Q: The target is an HTH luxR-type domain-containing protein from Eubacteriales: MRLGKYLSSLTKPELEELRELLNLSDDEMPVFEELSHGRSKVCVADNCKISVSTVNNRIKSIRTKINKL

The starting binder is a nanobody, numbered sequentially along its chain: QVQLQESGGGLVQAGGSLRLSCAASGHTVIIIAMGWFRQAPGKEREFVGAISWRSGSTSYADSVKDRFTISRDNAKNTVYLEMNNLKPEDTAVYYCAALNLLEGYVDDPEEYKYWGQGTQVTVSS

The two are predicted to dock like this:
């Protein structure tokens, strides 16, 4: 399942619970928030002022944290 | 992070029906899918079926297709396995399991991190 599809399916309380479990870094948090709103990778990159390649690396890091729960 | 408890096992005559329950507790937000597995004495644990936690999409092993139905009660964080037209070869310990891997295969028991303790189902002739 794509990370954005998973995150955007959660309610606000569920997102808050997941956020607390993950202990996201300052670099990961903006990407997490953008994906939770259903934004595309290109849109996330533009809004966060980073490359799409960097977005992919942040997604990989966030997925690793989720899978380790 | 997630605890699972099966219930509803027992002894039933061939051709009968039985409904198993699996109650999930803890951080259920992390559940991607719930699987049912079974293990008969002297055999490997085998896939029975699974339900996607969010979408409700189901899949089943060929041996139980059209006889078993998996459903979820969203209000109770509970998954059910409804078993109909039971056969002696369905005799096994039935386990529920939770998959938290975003890219995990629902039919592979090695992909599941959280397991219940199992409930015995015995189908007599």
């Amino acid at each position: 399942m794509r990370l954005g599809k998973y995150l955007s399916s959660l309610t606000k309380p569920e997102l808050e619970e997941l956020r607390e479990l993950l202990n996201l870094s300052d670099d990961e948090m903006p990407v997490f928030e953008e994906l939770s709103h259903g934004r595309s990778k290109v849109c996330v990159a533009d809004n966060c002022k980073i490359s799409v390649s960097t977005v992919n690396n942040r997604i990989k890091s966030i997925r690793t944290k989720i899978n380790k729960l | 992070q997630v605890q699972l408890q099966e219930s509803g096992g027992g002894l039933v005559q061939a051709g009968g029906s039985l409904r198993l329950s699996c109650a999930a507790s803890g951080h259920t937000v992390i559940i991607i899918a719930m699987g049912w597995f079974r293990q008969a004495p002297g055999k490997e644990r085998e896939f029975v079926g699974a339900i996607s936690w969010r979408s409700g999409s189901t899949s089943y092993a060929d041996s139980v297709k059209d006889r078993f139905t998996i459903s979820r009660d969203n209000a109770k964080n509970t998954v059910y396995l409804e078993m109909n037209n039971l056969k002696p070869e369905d005799t096994a310990v039935y386990y529920c399991a939770a998959l938290n891997l975003l890219e995990g295969y629902v039919d592979d028991p090695e992909e599941y991190k959280y397991w219940g303790q199992g409930t015995q189902v015995t189908v007599s002739s």

A: All structures and binding outcomes here are computer predictions, not measurements.

Q: With I30F+L101H, does the binder become less sticky toward the target?

A: Yes, it is predicted to be far less sticky. In the parent sequence, I30 in CDR1 rests against target L69, and L101 in CDR3 against target N67. The candidate has no reliable modelled placement. The new rings may crowd the interface, but neither swap can be singled out.

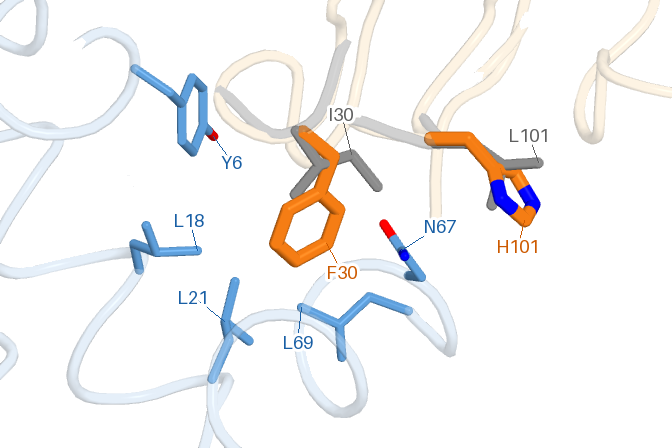
I30F+L101H near target Y6, L18, L21, N67 and L69, with old side chains gray, new ones orange and target residues blue. These views use one predicted model apiece and draw its polar contacts as dashes; the text goes by what most predictions agree on, which may be fewer bonds.

Q: What would you expect I32L to do to the strength of binding?

A: Probably weaken it greatly. Both side chains at this CDR1 position lie against target Y6, so the contacts don't explain the loss.

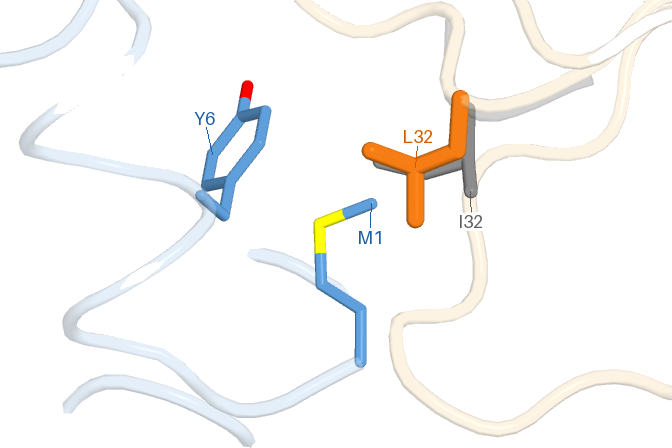
I32L beside target M1 and Y6.

Q: Does E103W weaken the interaction between binder and target?

A: Yes, the predicted interaction is much weaker. E103 in CDR3 forms a salt bridge with target R63, which a bulky, neutral tryptophan cannot make. That is a plausible cause, though the candidate's position is too uncertain to show new contacts.

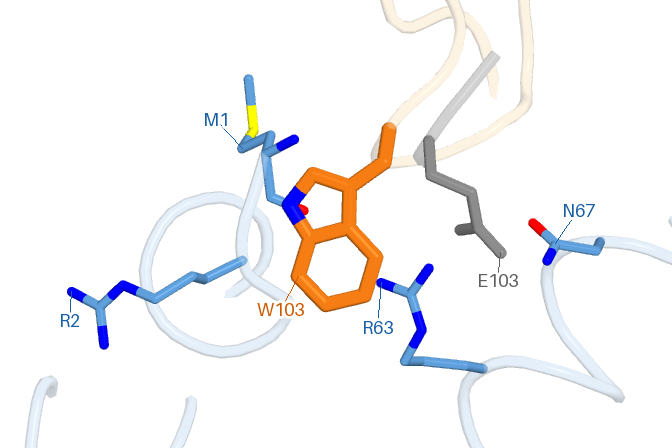
E103W with target M1, R2, R63 and N67.

Q: Is the S52G+E103D candidate less sticky?

A: No, it is predicted to be stickier, and it becomes the parent sequence. The shorter D103 keeps the salt bridge to target R63 and adds a hydrogen bond to the backbone of target M1. Position 52 in CDR2 has no lasting target contact before or after, but the swaps come together, so the credit cannot be divided.

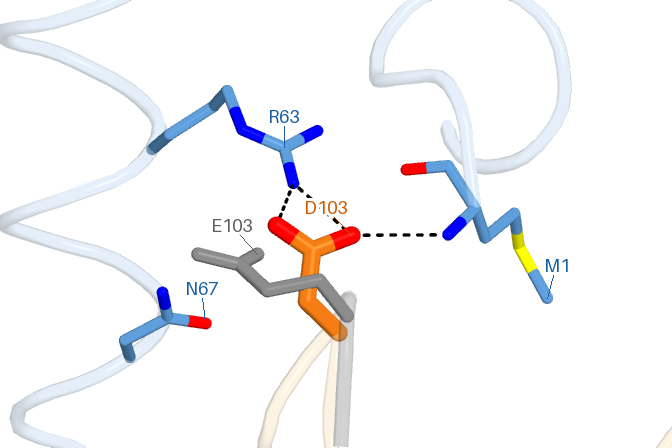
E103D with target M1, R63 and N67.

Q: What should H27K+L101S+L102I do to binding strength, if anything?

A: Probably weaken it sharply. In CDR1, K27 still touches target L21 but loses histidine's hydrogen bond to target E17. Binder S101 and D103 each gain a hydrogen bond to target N67, while I102 keeps leucine's contacts, including those with target Y6, R63 and I66. The lost bond or isoleucine's different branching may outweigh the gains.

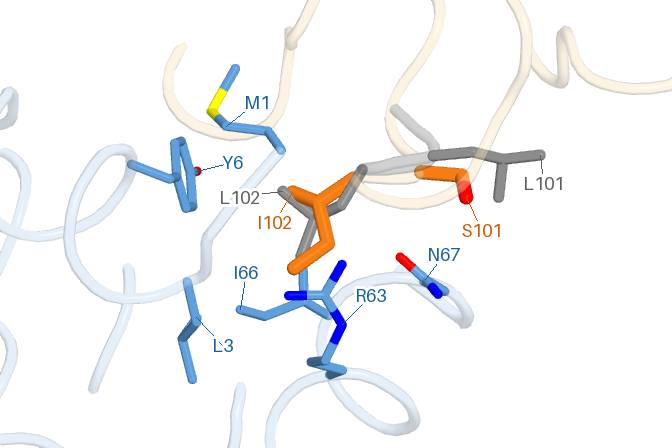
L101S+L102I among target M1, Y6, R63, I66 and N67.

Q: Does L101K+L102Y+Y114W weaken the interaction?

A: Yes, severely in the prediction. In the parent sequence's CDR3, L101 meets target N67, L102 nestles against target Y6, R63 and I66, and Y114 hydrogen-bonds to the backbone of target L69. All three replacements are larger and may not fit, but no dependable bound arrangement emerges to show which matters.

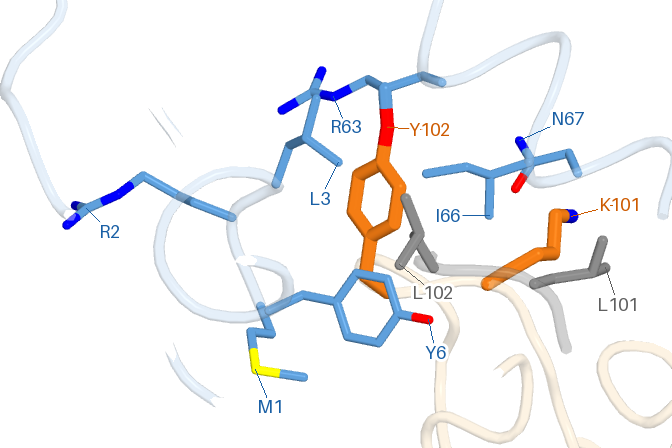
L101K+L102Y among target M1, Y6, R63, I66 and N67.

Q: With R54D, does the binder lose stickiness?

A: Yes, it is expected to lose a great deal. R54 in CDR2 lies against target L10 and forms a salt bridge with target E14. Aspartate trades both for a hydrogen bond to target S9. A short, negative side chain probably suits this acidic neighbourhood poorly.

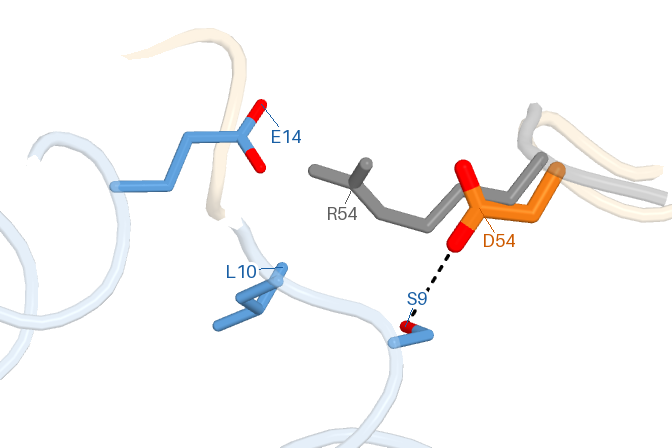
R54D with target S9, L10 and E14.

Q: How would you expect I30V to affect binding strength?

A: Probably weaken it. Valine still reaches target L69, as isoleucine does, but with one carbon fewer it likely fills this hydrophobic spot less completely.

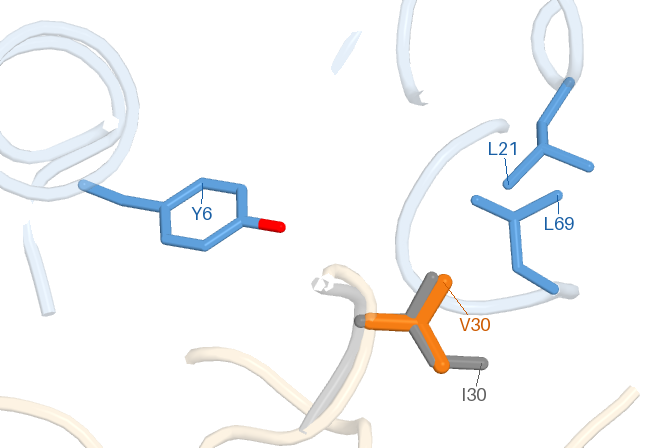
I30V near target Y6, L21 and L69.

Q: Does R54G+L102Y loosen the interaction?

A: Yes, the computed interaction is far weaker, and the binder finds no convincing placement. Glycine removes the side chain that meets target L10 and E14, while tyrosine puts a large ring where leucine fits against target Y6, R63 and I66. Either could be responsible.

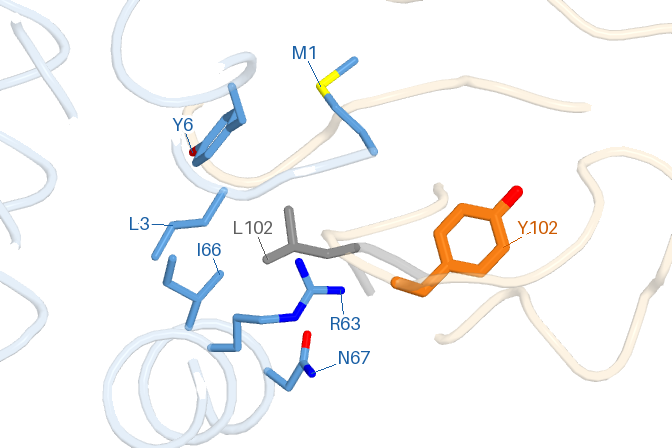
L102Y among target M1, Y6, R63, I66 and N67.

Q: Does I30F alone make the binder less sticky?

A: Yes, far less sticky by prediction. Phenylalanine keeps the contact with target L69 and also reaches target L18 and L21. Elsewhere, binder R54 picks up target S9, but binder K113 stops packing against target L69. The ring may disturb the fit around it, so touching more residues need not help.

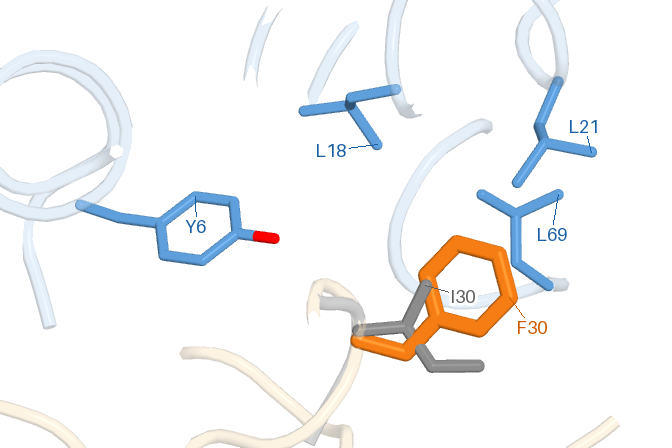
I30F near target Y6, L18, L21 and L69.

Q: What is R54S+L102G+Y114D likely to do to binding?

A: Probably weaken it greatly. S54 only grazes target S9, giving up the salt bridge to target E14. G102 keeps the backbone hydrogen bond with target M1 but none of leucine's packing, and D114 lets go of target L69.

The binder also shifts. Its Q1, I30 and I32 find new contacts with target L69, I66 and M1, respectively, while its H27, N100 and L101 lose links to target E17, L69 and N67. Removing several anchors at once seems to unseat it.

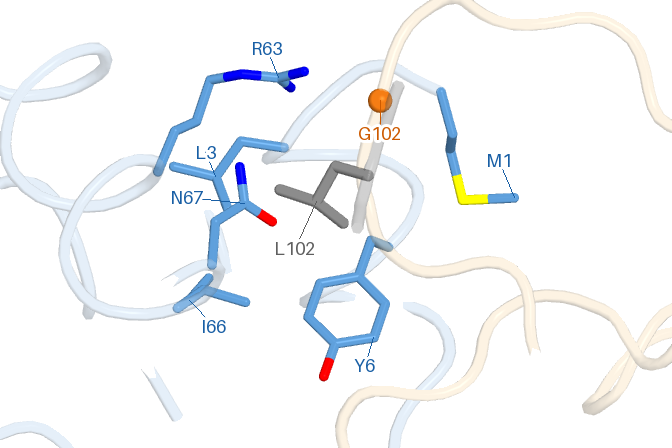
L102G among target M1, Y6, R63, I66 and N67.

Q: Does V29T+I30V weaken the interaction?

A: Yes, the modelled interaction weakens greatly. V29 in CDR1 sits against target L10, E14 and E17, with its backbone hydrogen-bonded to target Y6. Threonine turns the E17 contact into a hydrogen bond and keeps the rest, and V30 still touches target L69. I30V alone costs less, which suggests that a polar group at binder position 29 adds to the penalty.

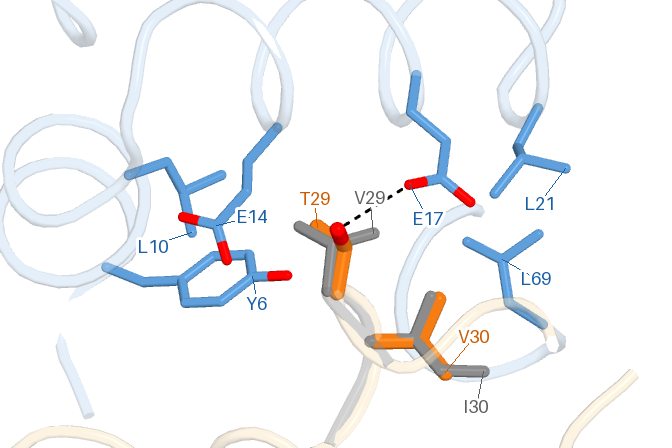
V29T+I30V with target Y6, L10, E14, E17, L21 and L69.

Q: With L101N, does the binder become less sticky?

A: No, it is predicted to become stickier, and L101N joins S52G+E103D in the parent sequence. Asparagine stays against target N67 and adds a hydrogen bond to it. Binder D103 also bonds to N67, and binder L102 gains packing against target M1. An amide of roughly leucine's size appears to be a better partner for the target's own amide.

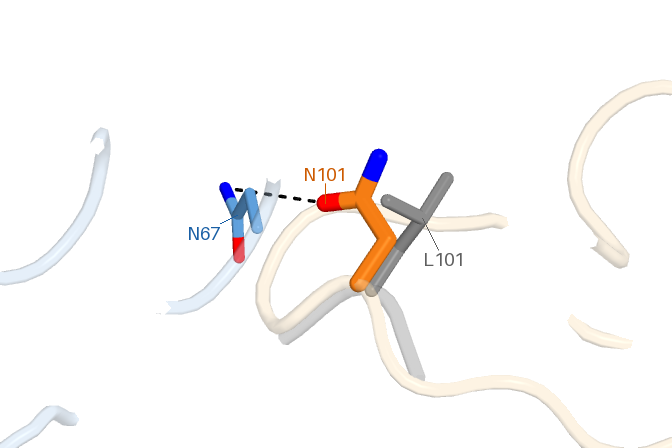
L101N beside target N67.

Q: What would you expect G26A+N100W+L102E to do to binding strength?

A: Probably reduce it sharply. In CDR1, A26 loses glycine's faint touch on target E17. In CDR3, W100 exchanges a hydrogen bond to the backbone of target L69 for contacts with target I66 and N67. E102 gains a salt bridge to target R63 but gives up leucine's packing against target Y6 and I66.

Binder V29 and K113 gain contacts, but binder H27 and N101 lose their hydrogen bonds to target E17 and N67. The new charge pair apparently cannot make up for the lost packing and bonds.

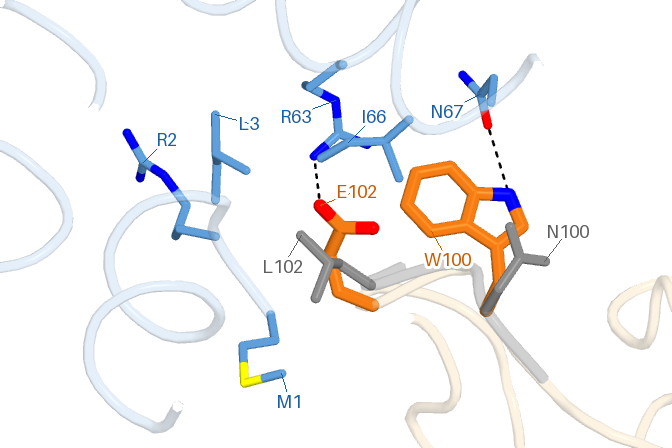
N100W+L102E near target M1, R63, I66 and N67, with the old binder laid onto the new pose.

Q: Does G26L+N100H weaken the interaction?

A: Yes, it is predicted to weaken. L26, like glycine, only brushes target E17. H100 keeps the hydrogen bond to the backbone of target L69, adds one to that of target N67, and presses against both residues. These contacts offer no clear reason for the decline.

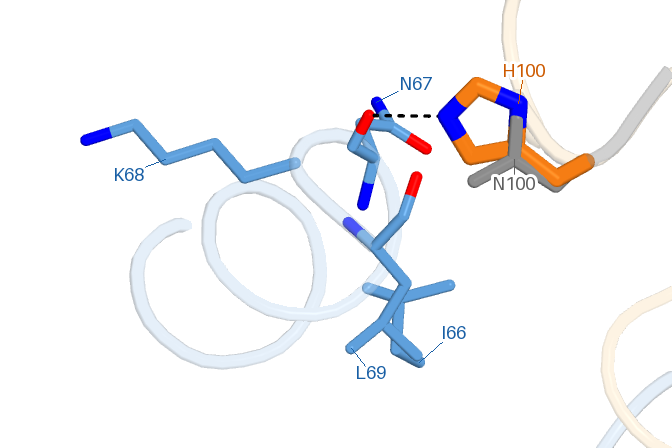
N100H with target I66, N67, K68 and L69.

Q: Is the I32L+Y105R+E111D candidate less sticky?

A: No, it is computed to be stickier, and all three swaps enter the parent sequence. L32 lies against target Y6 just as isoleucine does, and CDR3 positions 105 and 111 make no persistent target contact before or after, so the contacts leave the gain unexplained. Since I32L alone is strongly disfavored in the starting binder, either its effect depends on the surrounding sequence or the other swaps outweigh it.

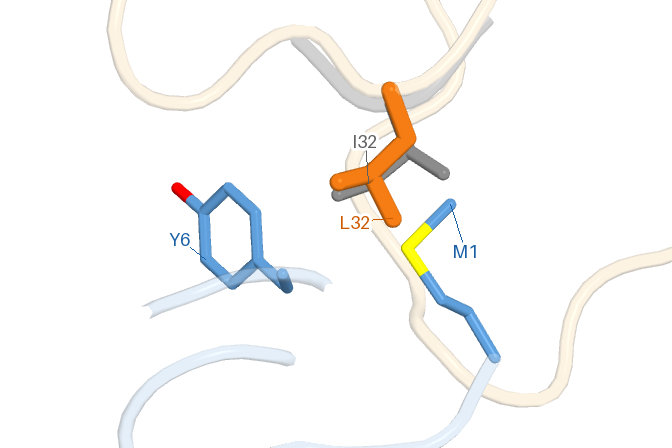
I32L beside target M1 and Y6.

Q: What should P109L do to binding strength, if anything?

A: Probably nothing, so the parent sequence keeps proline. Neither residue at this CDR3 position steadily engages the target, which may be why the swap is tolerated.

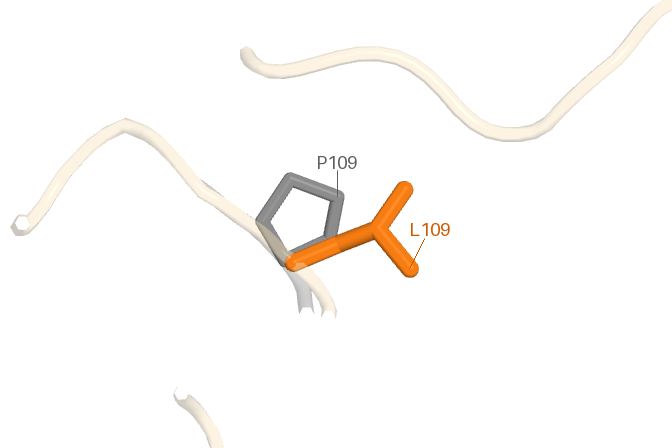
P109L, with no target residue close enough to be drawn.

Q: Does I30F weaken the interaction in this parent sequence?

A: Yes, the predicted interaction is again much weaker. As before, the ring extends beyond isoleucine's partner, target L69, to target L18 and L21. The repeat suggests a local problem of size or shape that the swaps elsewhere do not relieve.

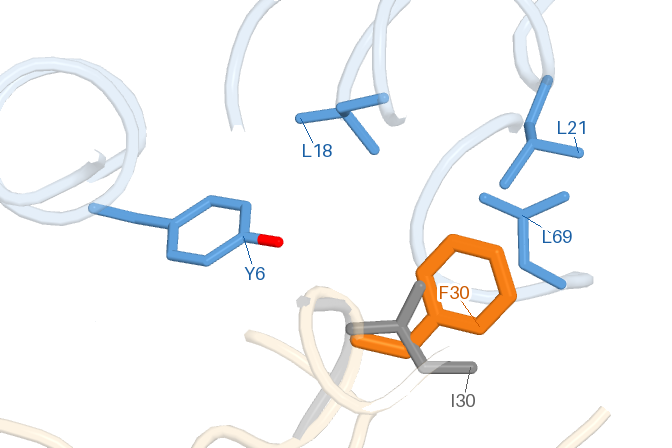
I30F near target Y6, L18, L21 and L69.

Q: Which candidate is best overall?

A: The one carrying I32L+S52G+L101N+E103D+Y105R+E111D. It is predicted to bind far better than the starting nanobody, with a confidently modelled interface.

Its sequence is: QVQLQESGGGLVQAGGSLRLSCAASGHTVIILAMGWFRQAPGKEREFVGAIGWRSGSTSYADSVKDRFTISRDNAKNTVYLEMNNLKPEDTAVYYCAALNNLDGRVDDPEDYKYWGQGTQVTVSS

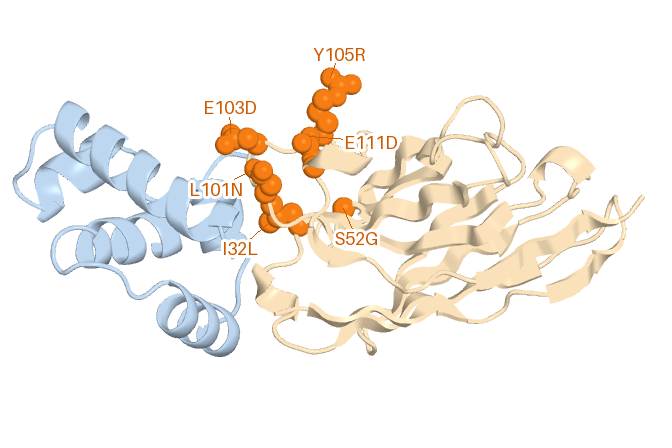
The whole final complex, with the target pale blue, the binder pale orange and side chains that differ from the start as orange spheres.

Q: What does this target want from a binder?

A: In CDR1, the predictions favor closely sized aliphatic side chains: V29 against target L10, E14 and E17, I30 against target L69, and isoleucine or leucine at 32, depending on context, against target Y6. Binder H27 adds a hydrogen bond to target E17. They also favor complementary charges, with binder R54 facing target E14 and an acid at binder position 103 facing target R63.

In CDR3, the favored arrangement has L102 packed among target M1, Y6, R63 and I66, flanked by N101 and D103 hydrogen-bonding to target N67. Binder N100, K113 and Y114 offer hydrogen bonds to the target's backbone around L69.

The predictions argue against shrinking binder I30 or making it aromatic, reversing the charge at 54, and putting tryptophan at 103. Candidates that replace binder V29, N100 or L102 also fare worse, though always alongside other swaps. Extra contacts alone are a poor guide: the predictions favor side chains that match the size, polarity and charge of the surface they face.